User: The target is cytochrome c oxidase, cbb3-type, subunit III, from Pseudomonadota.

Target sequence: MKHSCGVLLALVACSALAAGPNGEQLFHDNCSVCHGERGMGGSAPKLVGDASEWKPKLFERAVLKGIDDAGKPLKTPMPHWQLASFKTDNGRQPSKAEVDAIQHYLHEQK

Starting minibinder: SEEERLKEMEEMLEEGIFMMQQFGLSLERVKAIKAGELEYDEDDYENYGITVEEVEKMFAEFLKHFLEEFNKKFLNQ

Computed backbone of the complex, before any changes:
Amino acid sequence: MKHSCGVLLALVACSALAAGPNGEQLFHDNCSVCHGERGMGGSAPKLVGDASEWKPKLFERAVLKGIDDAGKPLKTPMPHWQLASFKTDNGRQPSKAEVDAIQHYLHEQK
Amino acid sequence: SEEERLKEMEEMLEEGIFMMQQFGLSLERVKAIKAGELEYDEDDYENYGITVEEVEKMFAEFLKHFLEEFNKKFLNQ
Repeated sequence: MKHSCGVLLALVACSALAAGPNGEQLFHDNCSVCHGERGMGGSAPKLVGDASEWKPKLFERAVLKGIDDAGKPLKTPMPHWQLASFKTDNGRQPSKAEVDAIQHYLHEQK
Repeated sequence: SEEERLKEMEEMLEEGIFMMQQFGLSLERVKAIKAGELEYDEDDYENYGITVEEVEKMFAEFLKHFLEEFNKKFLNQ
């Protein structure tokens, strides 16, 4: 009849792993108006199969700073999100974790 | 149905308003950066500056594209 704090800590740790940013929701709230449902394109370019496959740092730079994978300014009227805020960020700059979650969501779309 | 169409219109308009608010926030931040009141902490982005005029152009382009898409989707144009 032995109780262990280790079992309780394991359960808490599992719960914490599920708390990351929701890339699907972030995309729907902030991006799909231009990039279309599931990133398949609209008034702005299709992201699935293109930017969704870039190295994460390049995707972050494009979203946050408006700089494409070749180091040039993007040609589209996309906000530089570093100067803006996602719907749930309440005026704060989006985090790299949030941007990475969006890219991960897009990578999983076909 | 007409109810579904009106709900879709409202959602698209809400999304458009949100995006316009982000361009407004960006204008405020560019002006603050220009005045020395706000500084970015990104070292590899430091040499690329955006101007008020560039943000205004982006806003105008967004509005044009948004209205074209809205017209296509809901006004049969």

All structures and mutation effects here are computed predictions, not measurements. What does E15D/S26V/H65L do to the binder?

Advisor: This mutant is predicted to bind more tightly and becomes the parent sequence. D15 stays against target V33 and adds a salt bridge to target K87. V26 gives up serine's hydrogen bond to the target L83 backbone but packs against both L83 and A84, a nonpolar patch suited to valine. L65, like the histidine, rests on target P77. Any of the three could contribute.

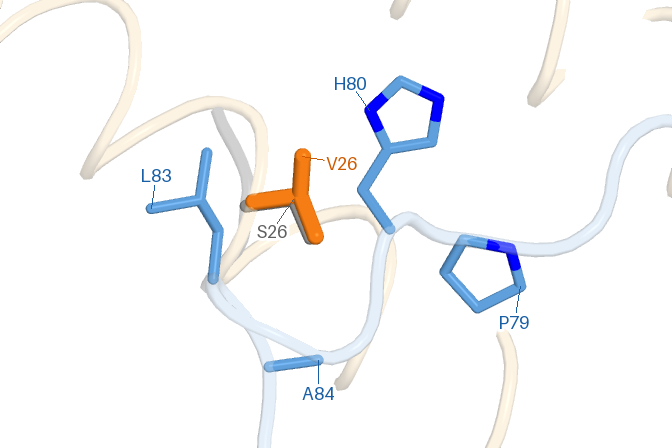
S26V beside target P79, H80, L83 and A84, with the old side chain gray, the new one orange and the target blue. In every panel, a dashed line is a polar contact in that particular model; only those that persist from model to model count as bonds in the text.

User: What about Y40E/Y48L/L65Y?

Advisor: It is predicted to impair binding severely. Binder Y40 packs against target Q82 and L83 and hydrogen-bonds to Q82, all of which glutamate loses. Y65 also loses leucine's contact with target P77, while neither residue at 48 touches the target steadily. The two lost contact sites probably matter most.

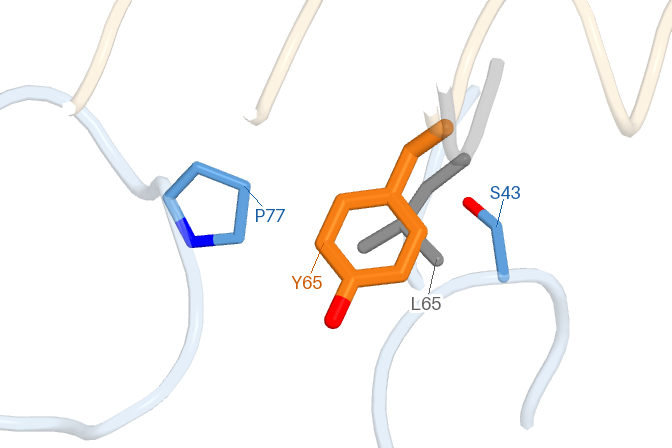
L65Y with target S43 and P77.

User: And E46K/M58Q?

Advisor: Predicted binding is essentially unchanged, so the parent sequence stays. Binder loop position 46 has no lasting target contact with either charge. In the second helix, Q58 lies against target P77 as methionine does, suggesting that this contact tolerates a neutral polar side chain.

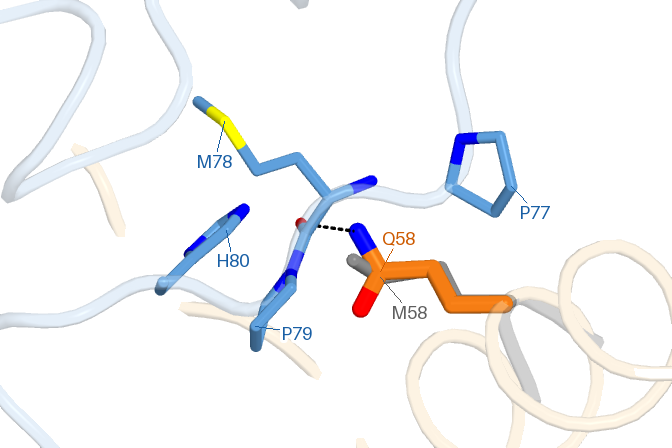
M58Q near target P77, M78, P79 and H80.

User: How does I50L/E61D fare?

Advisor: It makes little difference to predicted binding and is not kept. Both mutations preserve the chemistry and the contact: binder L50 still meets target H80, and the shorter D61 still reaches target P77.

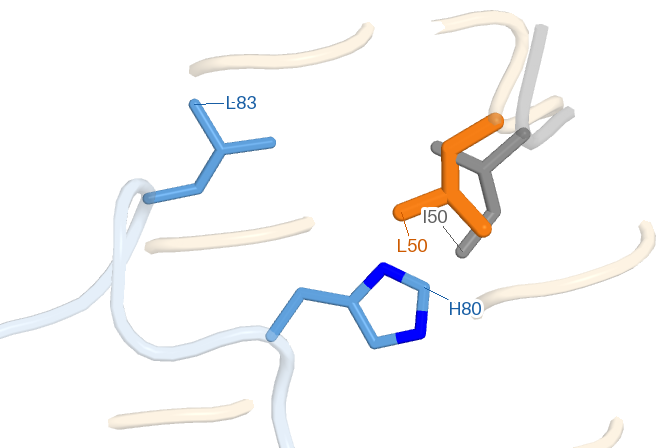
I50L beside target H80 and L83.

User: What happens with Y45Q/L65Y?

Advisor: The mutant is predicted to bind more weakly. Binder Q45 loses the tyrosine's packing against target K65, and binder Y40 loses its hold on target Q82. Binder Y65 does touch target S43 and P77 here. Both mutants carrying L65Y fare poorly, although neither isolates it.

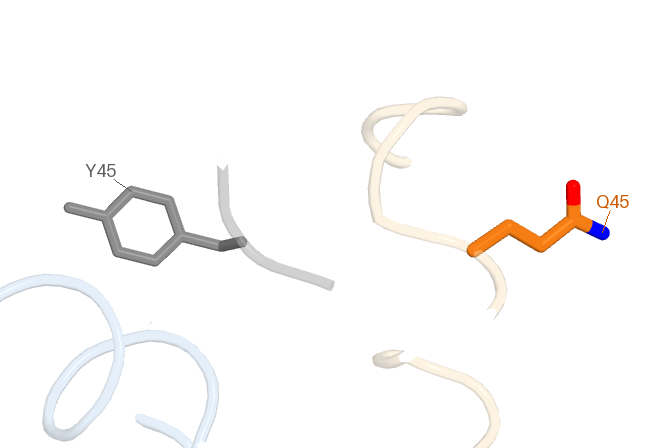
Y45Q with the old binder overlaid on the new pose and no target residue near enough to draw.

User: What is the effect of M19F/Q22W?

Advisor: A large loss of binding is predicted. In the parent sequence, these first-helix residues both pack against target W81, with M19 also on target P79 and Q22 hydrogen-bonded to the target S85 backbone. The mutant has no reliable modelled arrangement, so crowding by the two aromatic rings is only a plausible explanation.

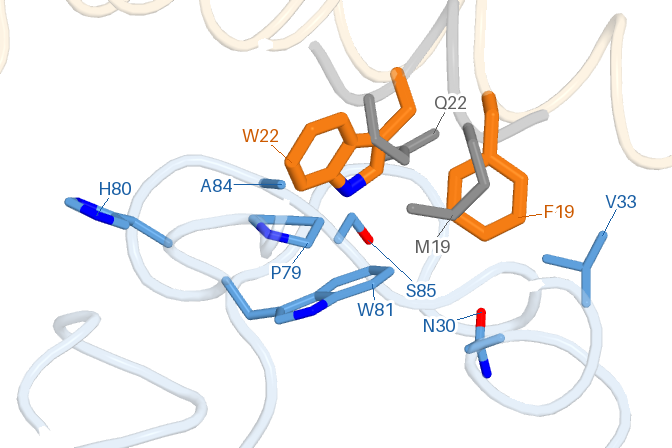
M19F/Q22W with target N30, V33, P79, W81 and S85.

User: And M19A/V30F?

Advisor: This pair is predicted to impair binding. Binder A19 no longer reaches target P79 and W81. Binder F30 packs against target L83, which valine only grazes, but the mutant still falls short. Methionine may fill space that alanine leaves empty.

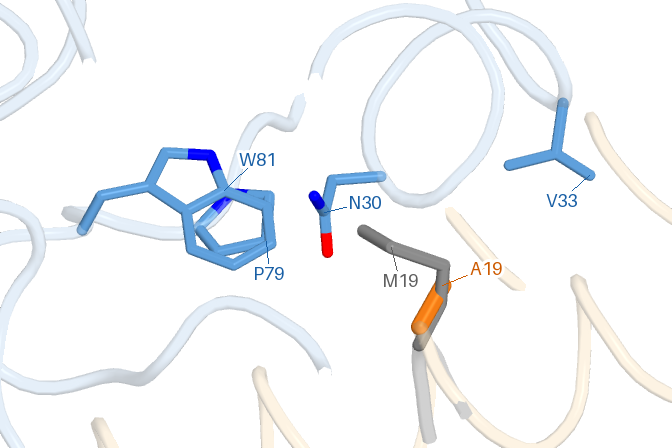
M19A near target N30, V33, P79 and W81.

User: What does Y45H/N47D do?

Advisor: Predicted binding stays about level, and the parent sequence is retained. Binder H45 loses the contact with target K65, and position 47 makes no steady contact either way. That tyrosine contact therefore looks dispensable, which shifts suspicion toward L65Y in Y45Q/L65Y.

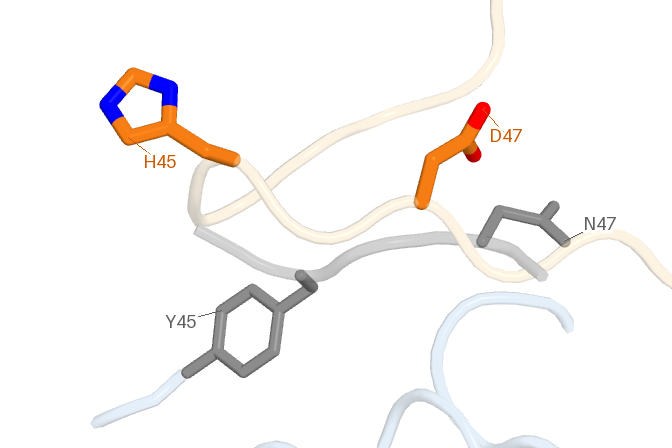
Y45H/N47D with the old binder superimposed on the new pose and no target residue within drawing range.

User: How about Q22Y/L25F?

Advisor: It is predicted to bind far more weakly. The mutations replace binder Q22, which contacts target W81 and S85, and binder L25, which sits on target A84. No dependable complex emerges, so new contacts cannot be read. As with M19F/Q22W, this stretch of helix may lack room for added rings.

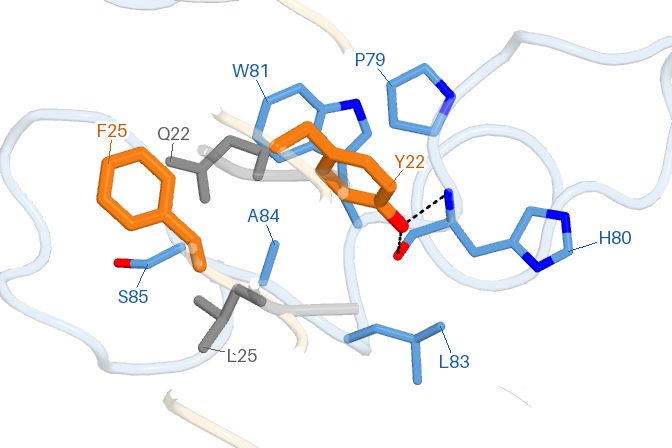
Q22Y/L25F with target W81, L83, A84 and S85.

User: What comes of Y48A/F62I?

Advisor: The pair is predicted to impair binding greatly. Binder F62 spans target C34 and P77, whereas the smaller isoleucine touches only P77. Position 48 has no steady target contact before or after, making the missing phenyl ring the likelier cause.

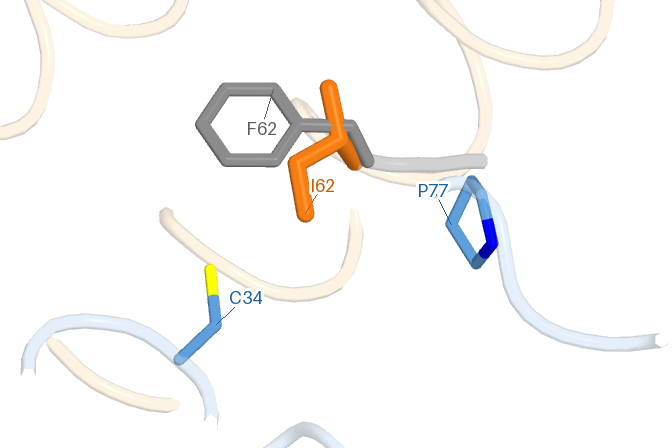
F62I beside target C34 and P77.

User: And D44K/F62Y?

Advisor: Weaker binding is predicted. Binder D44 lies at the edge of contact with target K65, while lysine, which would repel that residue, only brushes target Q93. Binder Y62 keeps target P77 but loses C34, perhaps because its hydroxyl fits poorly there. Either mutation could be responsible.

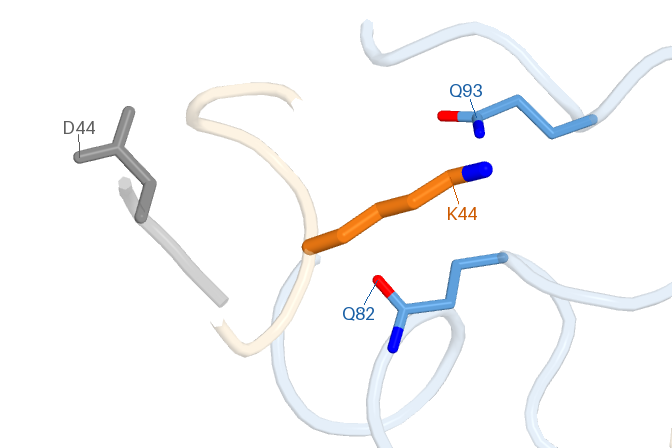
D44K near target Q82 and Q93, with the old binder overlaid on the new pose.

User: What about M58A/F62K/L65A?

Advisor: This mutant is predicted to bind much more weakly, and its placement on the target is uncertain. All three original binder residues pack against target P77. Shrinking two and putting a charge on the third probably dismantles the nonpolar surface that holds the proline.

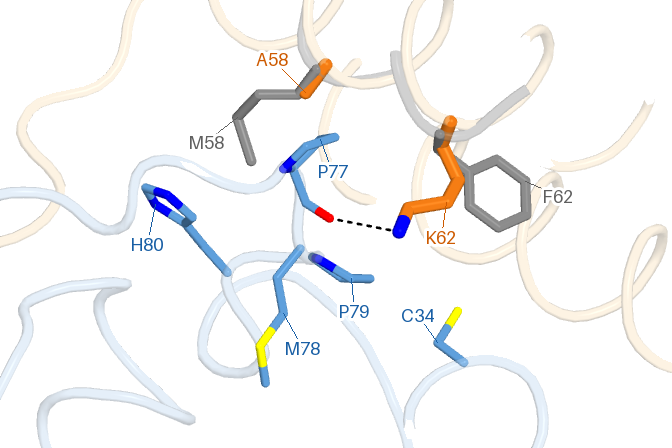
M58A/F62K with target C34, P77, M78, P79 and H80.

User: How does F23L/M58E compare?

Advisor: It is predicted to impair binding. Binder L23 keeps the contact with target P79, and binder E58 keeps target P77 while adding a hydrogen bond to target H80. These contacts do not explain the decline, though losing ring surface or partly burying a charge might.

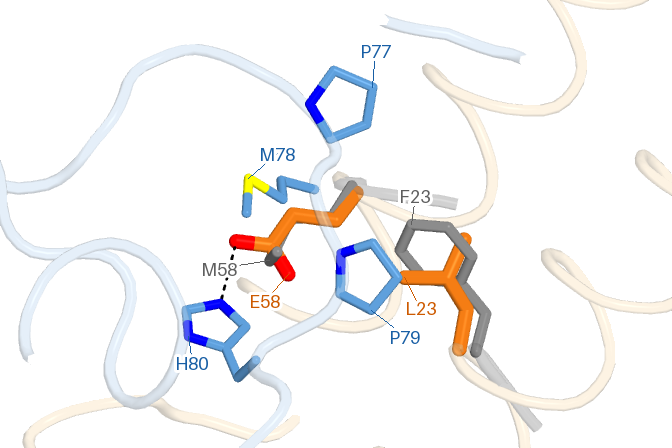
F23L/M58E beside target P77, M78, P79 and H80.

User: What does M12F/D41P do?

Advisor: It is predicted to improve binding and becomes the parent sequence. Binder M12 hardly reaches target V33, but phenylalanine packs against it, a good nonpolar match. Binder P41 meets target Q93, where aspartate has no steady contact, and may also stiffen its loop. The gain belongs to the pair, and comes despite binder Y40 losing its hydrogen bond to target Q82.

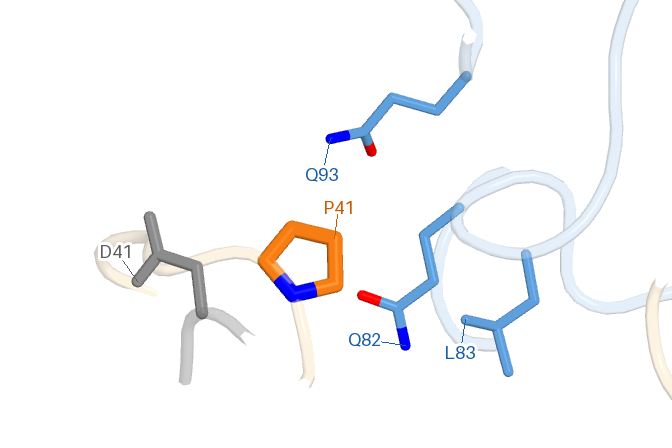
D41P near target Q82, L83 and Q93.

User: And E42D/M58Q?

Advisor: Tighter binding is predicted, so both mutations join the parent sequence. Binder D42 forms a salt bridge with target K65 and a hydrogen bond with target Q82, neither of which the longer glutamate holds. Binder Q58 stays on target P77 and adds a hydrogen bond to the target M78 backbone. Since M58Q is neutral alongside E46K, D42 may be the main contributor, but the surrounding sequence differs too.

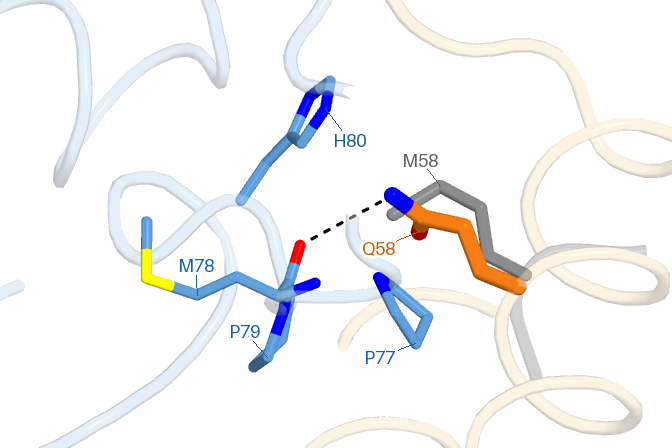
M58Q with target P77, M78, P79 and H80.

User: What happens with D42Q/Q58F?

Advisor: The mutant is predicted to bind more weakly. Binder Q42 has no charge to pair with target K65 and also loses the bond to target Q82. Binder F58 still covers target P77, but its ring cannot hydrogen-bond to the M78 backbone. Losing these polar links plausibly accounts for the result.

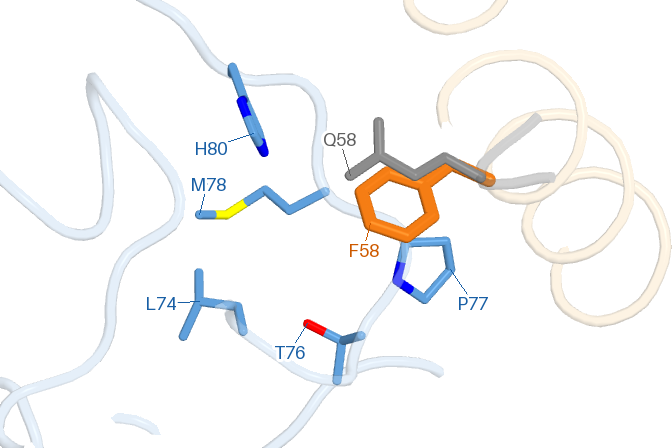
Q58F among target L74, T76, P77, M78 and H80.

User: How about Y48R/F62Q?

Advisor: These mutations are predicted to impair binding. Binder Y48 now packs against target I67, and arginine keeps that contact while adding a hydrogen bond to the target K65 backbone. Binder Q62 still touches target P77, but binder Q58 loses its bond to target M78. Every mutant replacing F62 does worse, which suggests the phenyl ring matters, although none changes it alone.

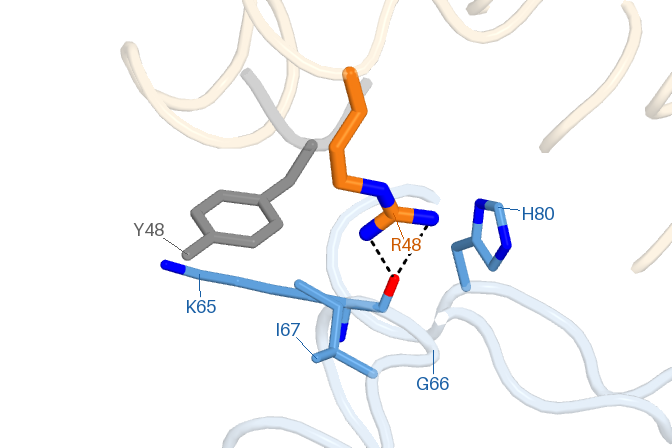
Y48R beside target K65, G66, I67 and H80.

User: And D44E/Y48A?

Advisor: Predicted binding is much the same, so neither mutation is kept. Binder D44 forms a salt bridge with target K65 in this parent sequence, and the longer E44 reaches both target K65 and R61, with no net benefit. Binder A48 still touches target I67. Tolerance of alanine here points again to F62I as the problem in Y48A/F62I.

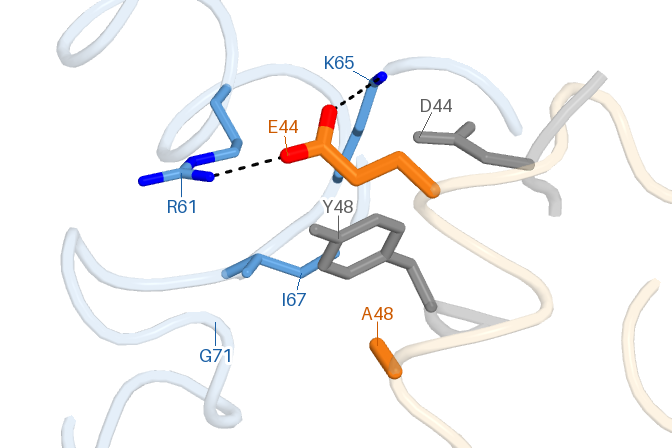
D44E/Y48A with target R61, K65, I67 and G71.

User: Which design is best overall, and what does this target want?

Advisor: The best carries M12F/E15D/S26V/D41P/E42D/M58Q/H65L. It is predicted to bind far more tightly than the starting design, with a confidently modelled interface.

Final sequence: SEEERLKEMEEFLEDGIFMMQQFGLVLERVKAIKAGELEYPDDDYENYGITVEEVEKQFAEFLKLFLEEFNKKFLNQ

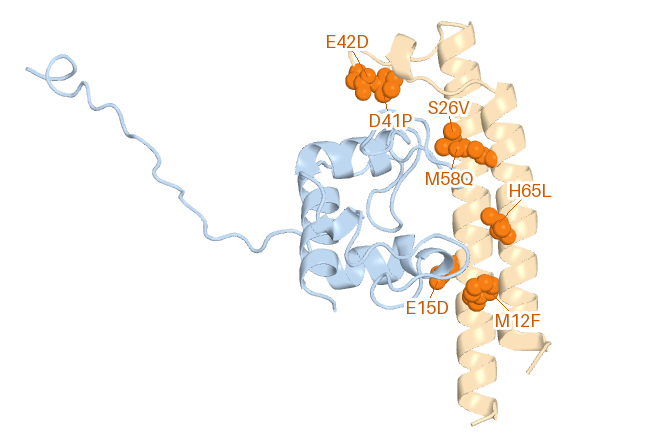
The final complex, with the target pale blue, the binder pale orange and side chains that differ from the start as orange spheres.

The predictions favor nonpolar coverage of the target loop from P77 to K87. On the binder's first helix, that means F18 against target W81 and F86, flexible M19 against P79 and W81, F23 on P79, and aliphatic L25 and V26 at A84. Binder Q22 and R29 add hydrogen bonds to the target backbone, and F12 covers target V33. On the second helix, the predictions favor F62 and L65 against target P77, with methionine or glutamine at 58.

Around this core, they favor acidic binder residues facing target lysines: D15 for K87, and D42 and an acid at 44 for K65. Proline suits binder position 41, while 46, 47 and 50 tolerate the changes tried.

Because the mutations come in groups, the cautions are inferences. The predictions disfavor added aromatic bulk at binder positions 19, 22 and 25, alanine at 19, tyrosine at 65, replacing F62, and removing the acids that face target K65.